The target is tRNA 2-thiouridine synthesizing protein A from Desulfonatronum.

Target sequence: MEILTMETRTMQETHPSEWEFDEEFDGGEETCGRVIINLYTYLLPMPPGTKVLLISKDPAAHIEFPAWCRMTKNTLLDKRHPYYLIEYKPELKKE

Starting nanobody (VHH) binder, numbered sequentially: QVQLVESGGGLVQPGRSLRLSCAASGYISSTSPRAWYRQAPGKQRELVASILRSLMTRYADSVKGRFTISRDNGKNTVYLQMNSLKPEDTAVYYCNVIGTNYWGQGTQVTVSS

Here is the predicted structure of the unmutated complex.
């Protein structure tokens, strides 16, 4: 049971289990600036309202991603470094 | 490695329907997010529709109400049902695994009298 316990504990400790998300984006140890650029590109084709689990191990992530969400009007639903739960809210409709 | 194969294109008259398929194989999750793009001669490739694991979807304004994206995860296949086709829908249609550089070779759709 140690293998199952270790894998289960790792999966449960990686982010809160009650977080619901549609997609996962692994920024790894990249700087927040680089992750932000790649995340923006990743989200462009996605439906508004997509929930993304962002993983960023950059020590600055706990400051930078909340600020980025405020600037871009994406919603930071929750955070527990290195995990950030973000709801994609592209610019309001312009037709 | 991942391969995407589009099929279902063809020559049809305006007002008709086509259904495109994109079968994925290789080391890729059957639930990964997928998109259809199209490229008409002399134009940039544009997003047509996307679909997530959760079945949330997005459509280009030019196809809303006429096209429907869907998926069958058991077959690792994504579909594009194209109804009420117009000449301006003429393009090569490509499928893509979102967030990757995995693209199919495309399938031609031609809508003409």
């Amino acid at each position: 049971m140690e293998i199952l316990t270790m894998e289960t504990r790792t999966m449960q400790e990686t982010h809160p289990s009650e977080w619901e998300f549609d997609e996962e984006f692994d920024g790894g140890e990249e700087t927040c600036g680089r992750v932000i650029i790649n995340l923006y590109t990743y989200l462009l084709p996605m439906p508004p309202g997509t929930k993304v689990l962002l993983i960023s191990k950059d020590p600055a992530a706990h400051i930078e991603f909340p600020a980025w969400c405020r600037m871009t009007k994406n919603t930071l639903l929750d955070k527990r470094h290195p995990y950030y739960l973000i709801e994609y809210k592209p610019e309001l409709k312009k037709e | 490695q991942v391969q995407l194969v589009e099929s279902g294109g063809g020559l049809v008259q305006p007002g008709r329907s086509l259904r495109l398929s994109c079968a994925a194989s290789g080391y890729i999750s059957s639930t990964s997010p997928r998109a259809w793009y199209r490229q008409a001669p002399g134009k940039q490739r544009e997003l047509v529709a996307s679909i997530l694991r959760s079945l949330m979807t997005r459509y280009a304004d030019s196809v809303k109400g006429r096209f429907t994206i869907s998926r069958d995860n058991g077959k690792n296949t994504v579909y594009l049902q194209m109804n009420s086709l117009k000449p301006e829908d003429t393009a090569v249609y490509y499928c893509n695994v979102i967030g990757t550089n995995y693209w199919g070779q495309g399938t031609q759709v031609t809508v003409s009298s």

Every structure and binding effect described here is a computational prediction, not a measurement.

## Mutant 1: p.Ser54Ala

Carrying p.Ser54Ala, the complex appears far less stable in the prediction than the running best, here the starting design. Ser54, in the binder's CDR2 loop, hydrogen-bonds to target Asp22. Alanine lacks the hydroxyl, and the binder can no longer be placed reliably, suggesting that this bond anchors the loop.

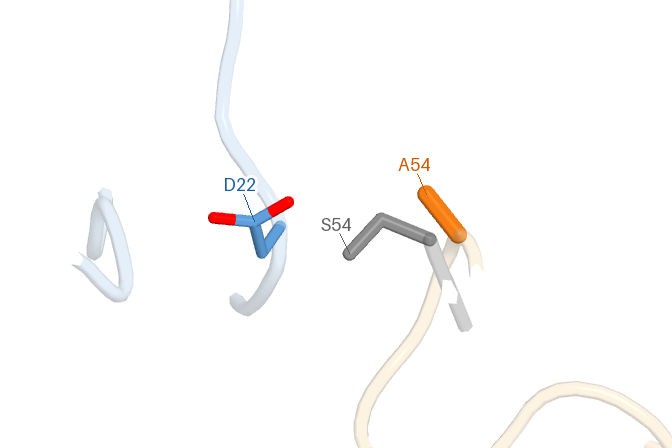
p.Ser54Ala overlaid on the earlier pose near Asp22, with the old side chain gray, the new one orange and target residues blue. Each close-up shows one of several predicted models, with close polar atoms joined by dashes; the text follows the consensus of the predictions, so the two can differ.

## Mutant 2: p.Arg58His + p.Gly99Ser

The p.Arg58His + p.Gly99Ser form is predicted to grip the target far less tightly. The binder's Arg58 (CDR2) hydrogen-bonds to the backbone of target Leu44 and Met46 and rests against Met46 and Pro47, while its Gly99 (CDR3) only grazes target Tyr42. No dependable pose emerges. Histidine may lack arginine's reach, but either swap could be responsible.

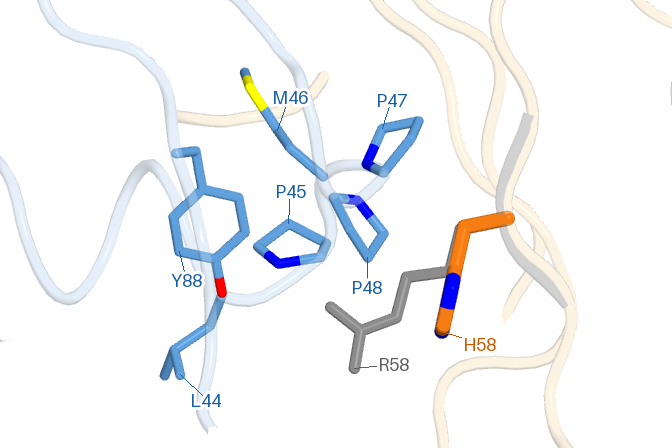
p.Arg58His overlaid on the earlier pose, beside target Leu44, Met46 and Pro47.

## Mutant 3: p.Pro33Val + p.Arg58Val

Upon p.Pro33Val + p.Arg58Val, the complex is expected to form much less readily. The binder's Pro33 (CDR1) sits against target Glu23 and Met46. Valine gives up proline's backbone constraint at 33 and offers no side-chain hydrogen bonds at 58. The placement becomes uncertain, and both changes may contribute.

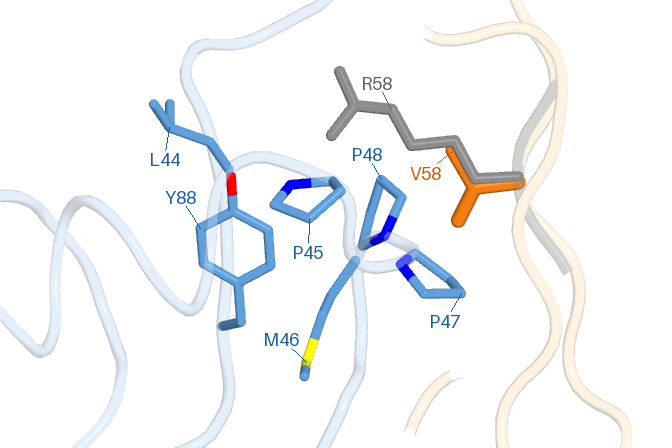
p.Arg58Val overlaid on the earlier pose, beside target Leu44, Met46 and Pro47.

## Mutant 4: p.Met56Lys + p.Arg58Tyr

The p.Met56Lys + p.Arg58Tyr substitution enhances predicted affinity, and this mutant becomes the running best. In the binder's CDR2, Met56 lies against target Pro47 and Gly49; Lys56 instead forms a salt bridge with target Asp22 and a hydrogen bond to the Gly49 backbone. Binder Tyr58 gives up arginine's hydrogen bonds but contacts target Pro47, Pro48 and Lys93. Opposite charges attract and aromatic rings sit well against prolines, so either swap could supply the gain.

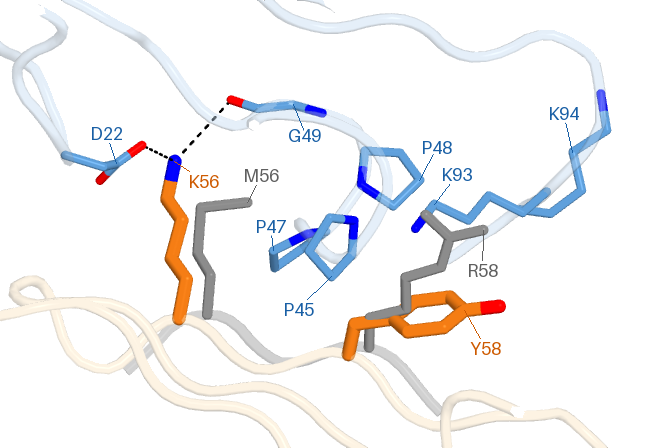
p.Met56Lys + p.Arg58Tyr with target Asp22, Pro47, Pro48, Gly49 and Lys93.

## Mutant 5: p.Thr57Leu + p.Gly99Asp

As a result of p.Thr57Leu + p.Gly99Asp, much predicted affinity is lost. The binder's Thr57 (CDR2) and Gly99 merely brush target Pro47 and Tyr42, respectively, yet the mutant has no trustworthy pose. Such light contacts do not explain the loss; altered loop shape is one possibility.

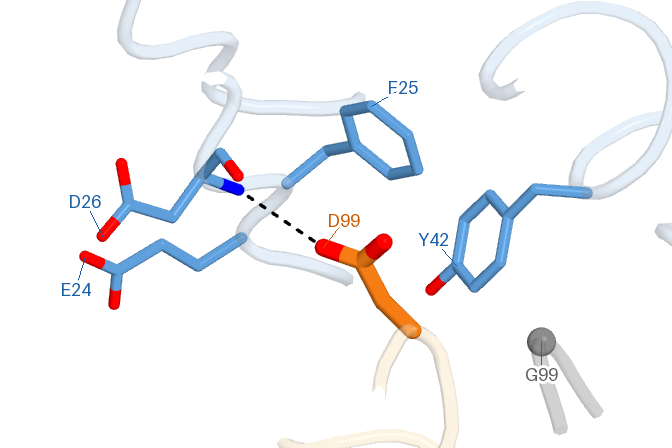
p.Gly99Asp near target Glu24, Phe25, Asp26 and Tyr42.

## Mutant 6: p.Ser50Asn + p.Tyr58Phe

The p.Ser50Asn + p.Tyr58Phe variant is expected to bind far less tightly than the running best. In the binder's CDR2, Asn50 keeps serine's hydrogen bond to the target Pro45 backbone. Binder Phe58, lacking tyrosine's hydroxyl, retains target Pro47 but loses Pro48 and Lys93.

Elsewhere, the binder's Leu47, Arg53 and Ile98 lose contacts with target Pro45, Asp22 and Tyr42, respectively, although its Ser54 gains a backbone hydrogen bond with Asp22. These conservative swaps seem to shift the whole interface.

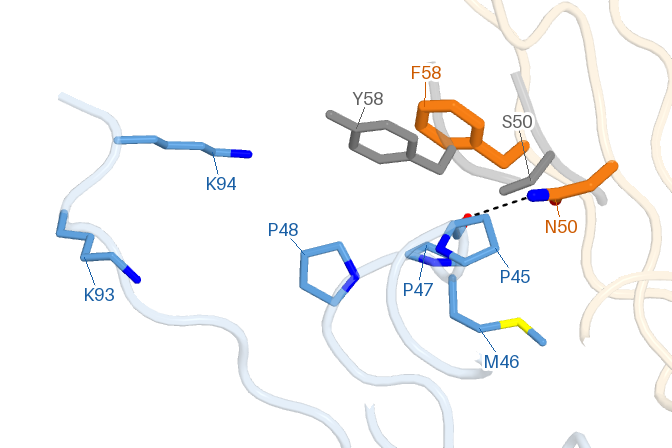
p.Ser50Asn + p.Tyr58Phe with target Pro45, Pro47, Pro48 and Lys93.

## Mutant 7: p.Lys56Phe + p.Tyr58Gln

Carrying p.Lys56Phe + p.Tyr58Gln, the modelled complex appears far less stable than the running best. Phenylalanine at binder position 56 cannot form a salt bridge with target Asp22, and glutamine at 58 has no ring to lay against the target's prolines. Both losses plausibly explain why no credible pose remains.

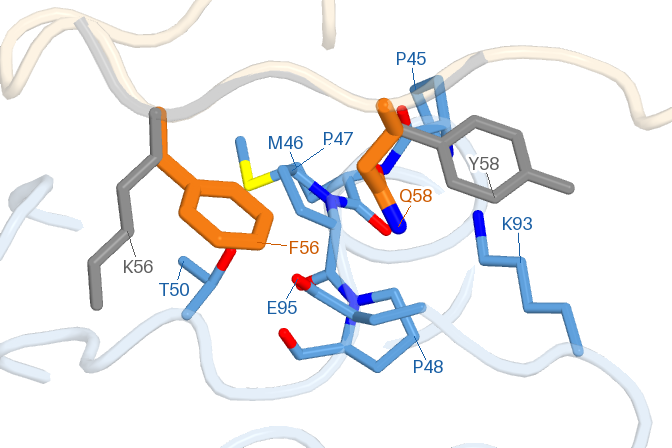
p.Lys56Phe + p.Tyr58Gln overlaid on the earlier pose, near target Pro47, Pro48 and Lys93.

## Mutant 8: p.Tyr58Lys + p.Gly99Pro

The p.Tyr58Lys + p.Gly99Pro form is predicted to hold the target much less tightly. Binder Lys58 hydrogen-bonds to the target Leu44 backbone and contacts Met46 and Pro47, but leaves Pro48 and Lys93. Binder Pro99 now presses against target Tyr42, while binder Ser54 loses its packing against target Asp22. The new contacts may not repay the loss of the aromatic ring or of glycine's flexibility.

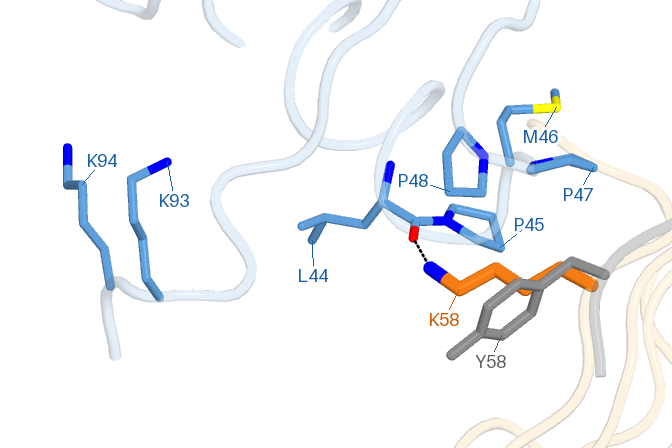
p.Tyr58Lys with target Leu44, Met46, Pro47, Pro48 and Lys93.

## Mutant 9: p.Pro33Tyr

Upon p.Pro33Tyr, the complex is expected to form far less readily. In the running best, binder Pro33 nestles against target Glu23, Tyr42 and Met46. With tyrosine, the binder's position is unresolved. The site probably suits proline's compact, rigid ring better than a bulky aromatic one.

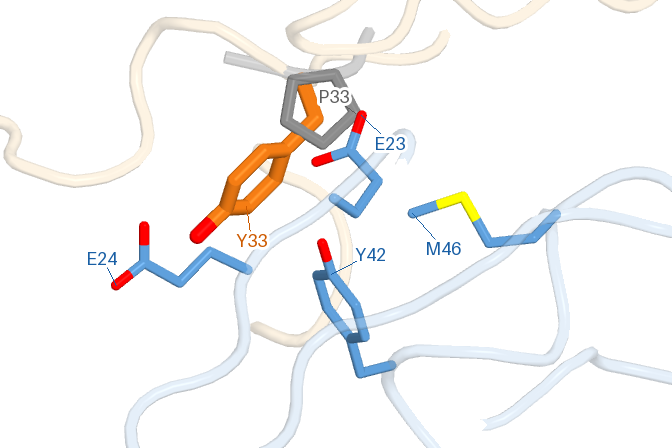
p.Pro33Tyr among target Glu23, Tyr42 and Met46.

## Mutant 10: p.Leu52Ala + p.Gly99Ser

The p.Leu52Ala + p.Gly99Ser substitution sharply reduces predicted affinity. The binder's Leu52 (CDR2) touches target Asp22, Glu23, Met46, Pro47 and Thr50; alanine keeps only Pro47. Binder Ser99 gains contact with target Tyr42. Binder Arg53 trades its hydrogen bond to the target Asp22 backbone for a salt bridge with Glu23, and binder Lys56 shifts toward target Pro47 and Gly49. Alanine may be too small, though the serine could also be the cause.

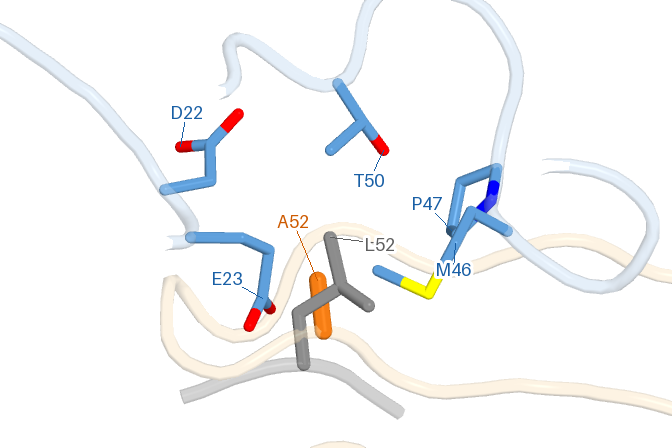
p.Leu52Ala with target Asp22, Glu23, Met46, Pro47 and Thr50.

## Mutant 11: p.Arg53Trp

As a result of p.Arg53Trp, predicted affinity falls steeply. The binder's Arg53 (CDR2) hydrogen-bonds to the backbone of target Asp22 and, through its own backbone, to Glu23. Tryptophan yields no reliable pose. A large, neutral ring probably suits this acidic patch less well than a flexible, positive side chain.

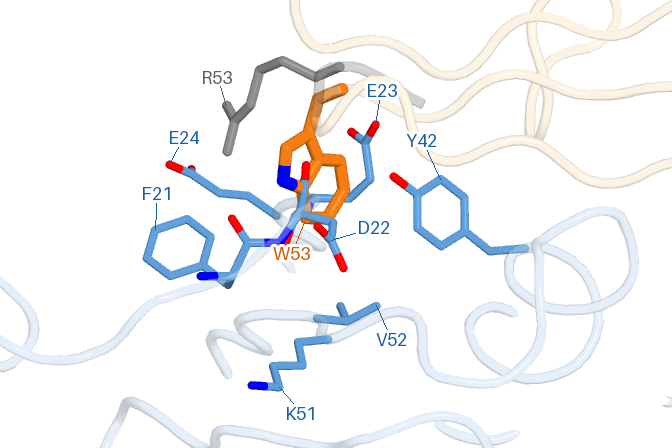
p.Arg53Trp overlaid on the earlier pose, near target Phe21, Asp22 and Glu23.

## Mutant 12: p.Arg53Lys + p.Ser54Thr

The p.Arg53Lys + p.Ser54Thr variant is predicted to bind more tightly than the running best, and replaces it. Binder Lys53 stays positive but only skims target Asp22 and Glu23, without arginine's hydrogen bonds. Binder Thr54 keeps serine's hydrogen bond and packing with target Asp22, while binder Leu52 loses touch with target Glu23. The contacts do not explain the gain; threonine's branching may steady the loop, but neither swap is tested alone.

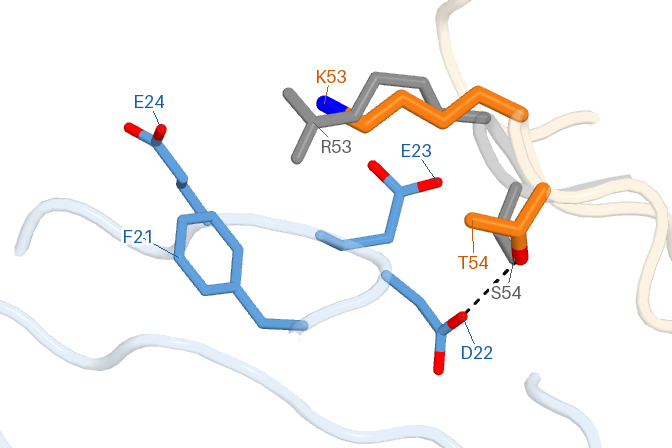
p.Arg53Lys + p.Ser54Thr beside target Asp22 and Glu23.

## Mutant 13: p.Tyr58Arg + p.Gly99Arg

Carrying p.Tyr58Arg + p.Gly99Arg, the computed complex appears much less stable than the running best, whose Tyr58 rests on target Pro47. Binder Arg58 hydrogen-bonds to target Tyr88 and the Leu44 and Met46 backbone, and contacts Met46, Pro47 and Pro48. Binder Arg99 reaches target Phe25 and Tyr42. These richer contacts do not account for the result. Confining flexible, charged side chains may cost more than it returns.

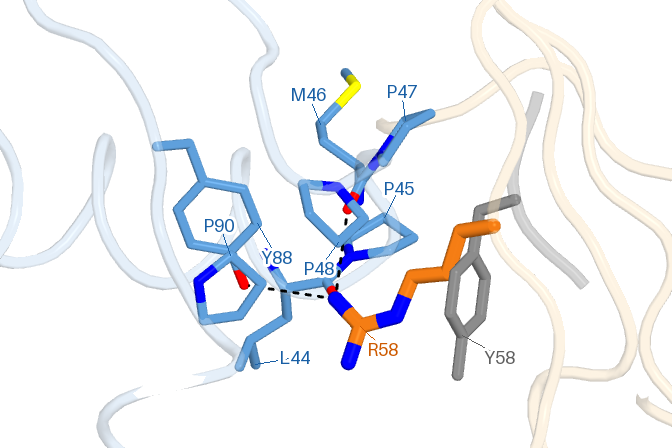
p.Tyr58Arg with target Leu44, Met46, Pro47, Pro48 and Tyr88.

## Mutant 14: p.Pro33Glu

The p.Pro33Glu form is expected to grip the target far less tightly. Binder Pro33 lies against target Glu23 and Met46, and with glutamate no convincing pose is found. Repulsion from Glu23 may contribute, but neutral tyrosine also fares badly here, so losing proline's shape is the simpler inference.

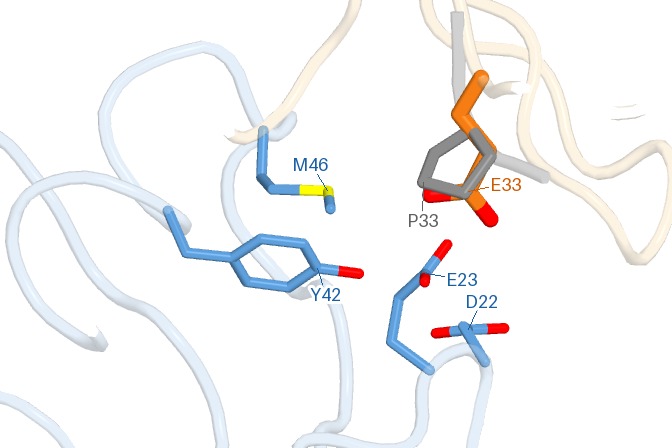
p.Pro33Glu near target Asp22, Glu23, Tyr42 and Met46.

## Mutant 15: p.Leu52Thr

Upon p.Leu52Thr, the complex is predicted to form more readily, making this mutant the running best. Binder Leu52 contacts target Asp22, Met46, Pro47 and Thr50, whereas threonine contacts only Glu23 and Pro47. Meanwhile, binder Pro33 regains target Tyr42. A compact, polar residue may suit the acidic neighborhood and let the loops settle closer, while filling more space than alanine.

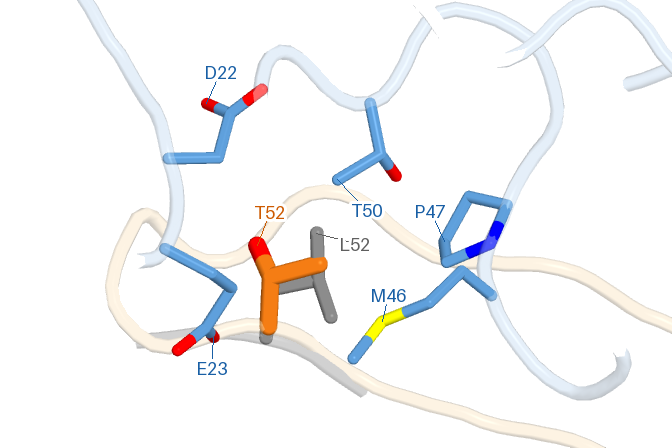
p.Leu52Thr with target Asp22, Glu23, Met46, Pro47 and Thr50.

## Mutant 16: p.Pro33Gln + p.Ile98Glu

The p.Pro33Gln + p.Ile98Glu substitution greatly reduces predicted affinity. The binder's Ile98 (CDR3) covers target Tyr42, Pro45 and Met46, and its Pro33 shares Tyr42 and Met46. The mutant cannot be positioned with confidence. Polar and charged side chains probably suit this hydrophobic patch poorly, though their effects cannot be separated.

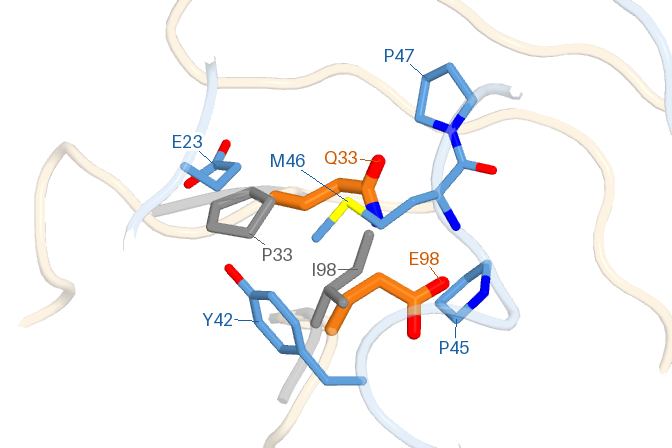
p.Pro33Gln + p.Ile98Glu overlaid on the earlier pose, near target Tyr42, Pro45 and Met46.

## Mutant 17: p.Pro33Ser + p.Thr52Lys

As a result of p.Pro33Ser + p.Thr52Lys, predicted affinity drops markedly. Binder Pro33 meets target Glu23, Tyr42 and Met46, and binder Thr52 fits against Glu23 and Pro47. After the swaps, the binding mode is uncertain. Lysine may be too long despite the nearby acids, but losing the proline could suffice.

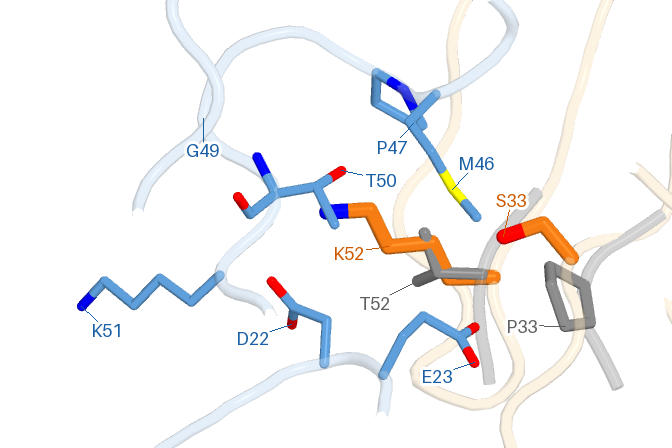
p.Pro33Ser + p.Thr52Lys overlaid on the earlier pose, near target Glu23, Met46 and Pro47.

## What the target wants from a binder

The overall best is mutant 15, carrying p.Leu52Thr + p.Arg53Lys + p.Ser54Thr + p.Met56Lys + p.Arg58Tyr. Its interface is modelled with confidence, and its predicted binding is far better than that of the starting design.

Final sequence: QVQLVESGGGLVQPGRSLRLSCAASGYISSTSPRAWYRQAPGKQRELVASITKTLKTYYADSVKGRFTISRDNGKNTVYLQMNSLKPEDTAVYYCNVIGTNYWGQGTQVTVSS

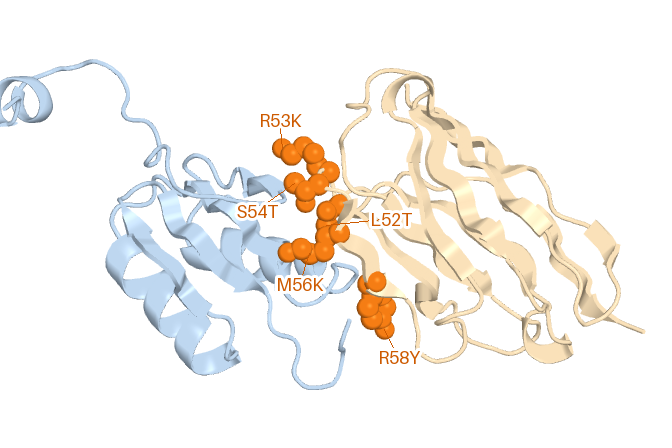
The final complex, with the target pale blue, the binder pale orange and side chains that differ from the start as orange spheres.

At the target's acidic Asp22 and Glu23, the predictions favor a polar CDR2: compact threonine at binder position 52, a hydroxyl at 54 to hydrogen-bond with Asp22, and lysines at 53 and 56. In the final model, Lys53 hydrogen-bonds to Glu23 through its backbone, and Lys56 forms the salt bridge with Asp22.

Along the target's Tyr42 and Pro45 to Pro48, they favor rings and nonpolar surfaces. Binder Pro33 and Ile98 cover Tyr42 and Met46, and binder Tyr58 lies against Pro47, Pro48 and Lys93. The binder's framework Leu47 touches target Pro45, whose backbone hydrogen-bonds to binder Ser50.

The clearest things to avoid are replacing binder Pro33, removing the hydroxyl at 54 and placing tryptophan at 53. Replacing Gly99 or Tyr58, or putting a charge at 98, also looks unfavorable, although that evidence comes only from paired swaps. Throughout, the predictions appear to favor side chains that fit their site over those that simply make more contacts.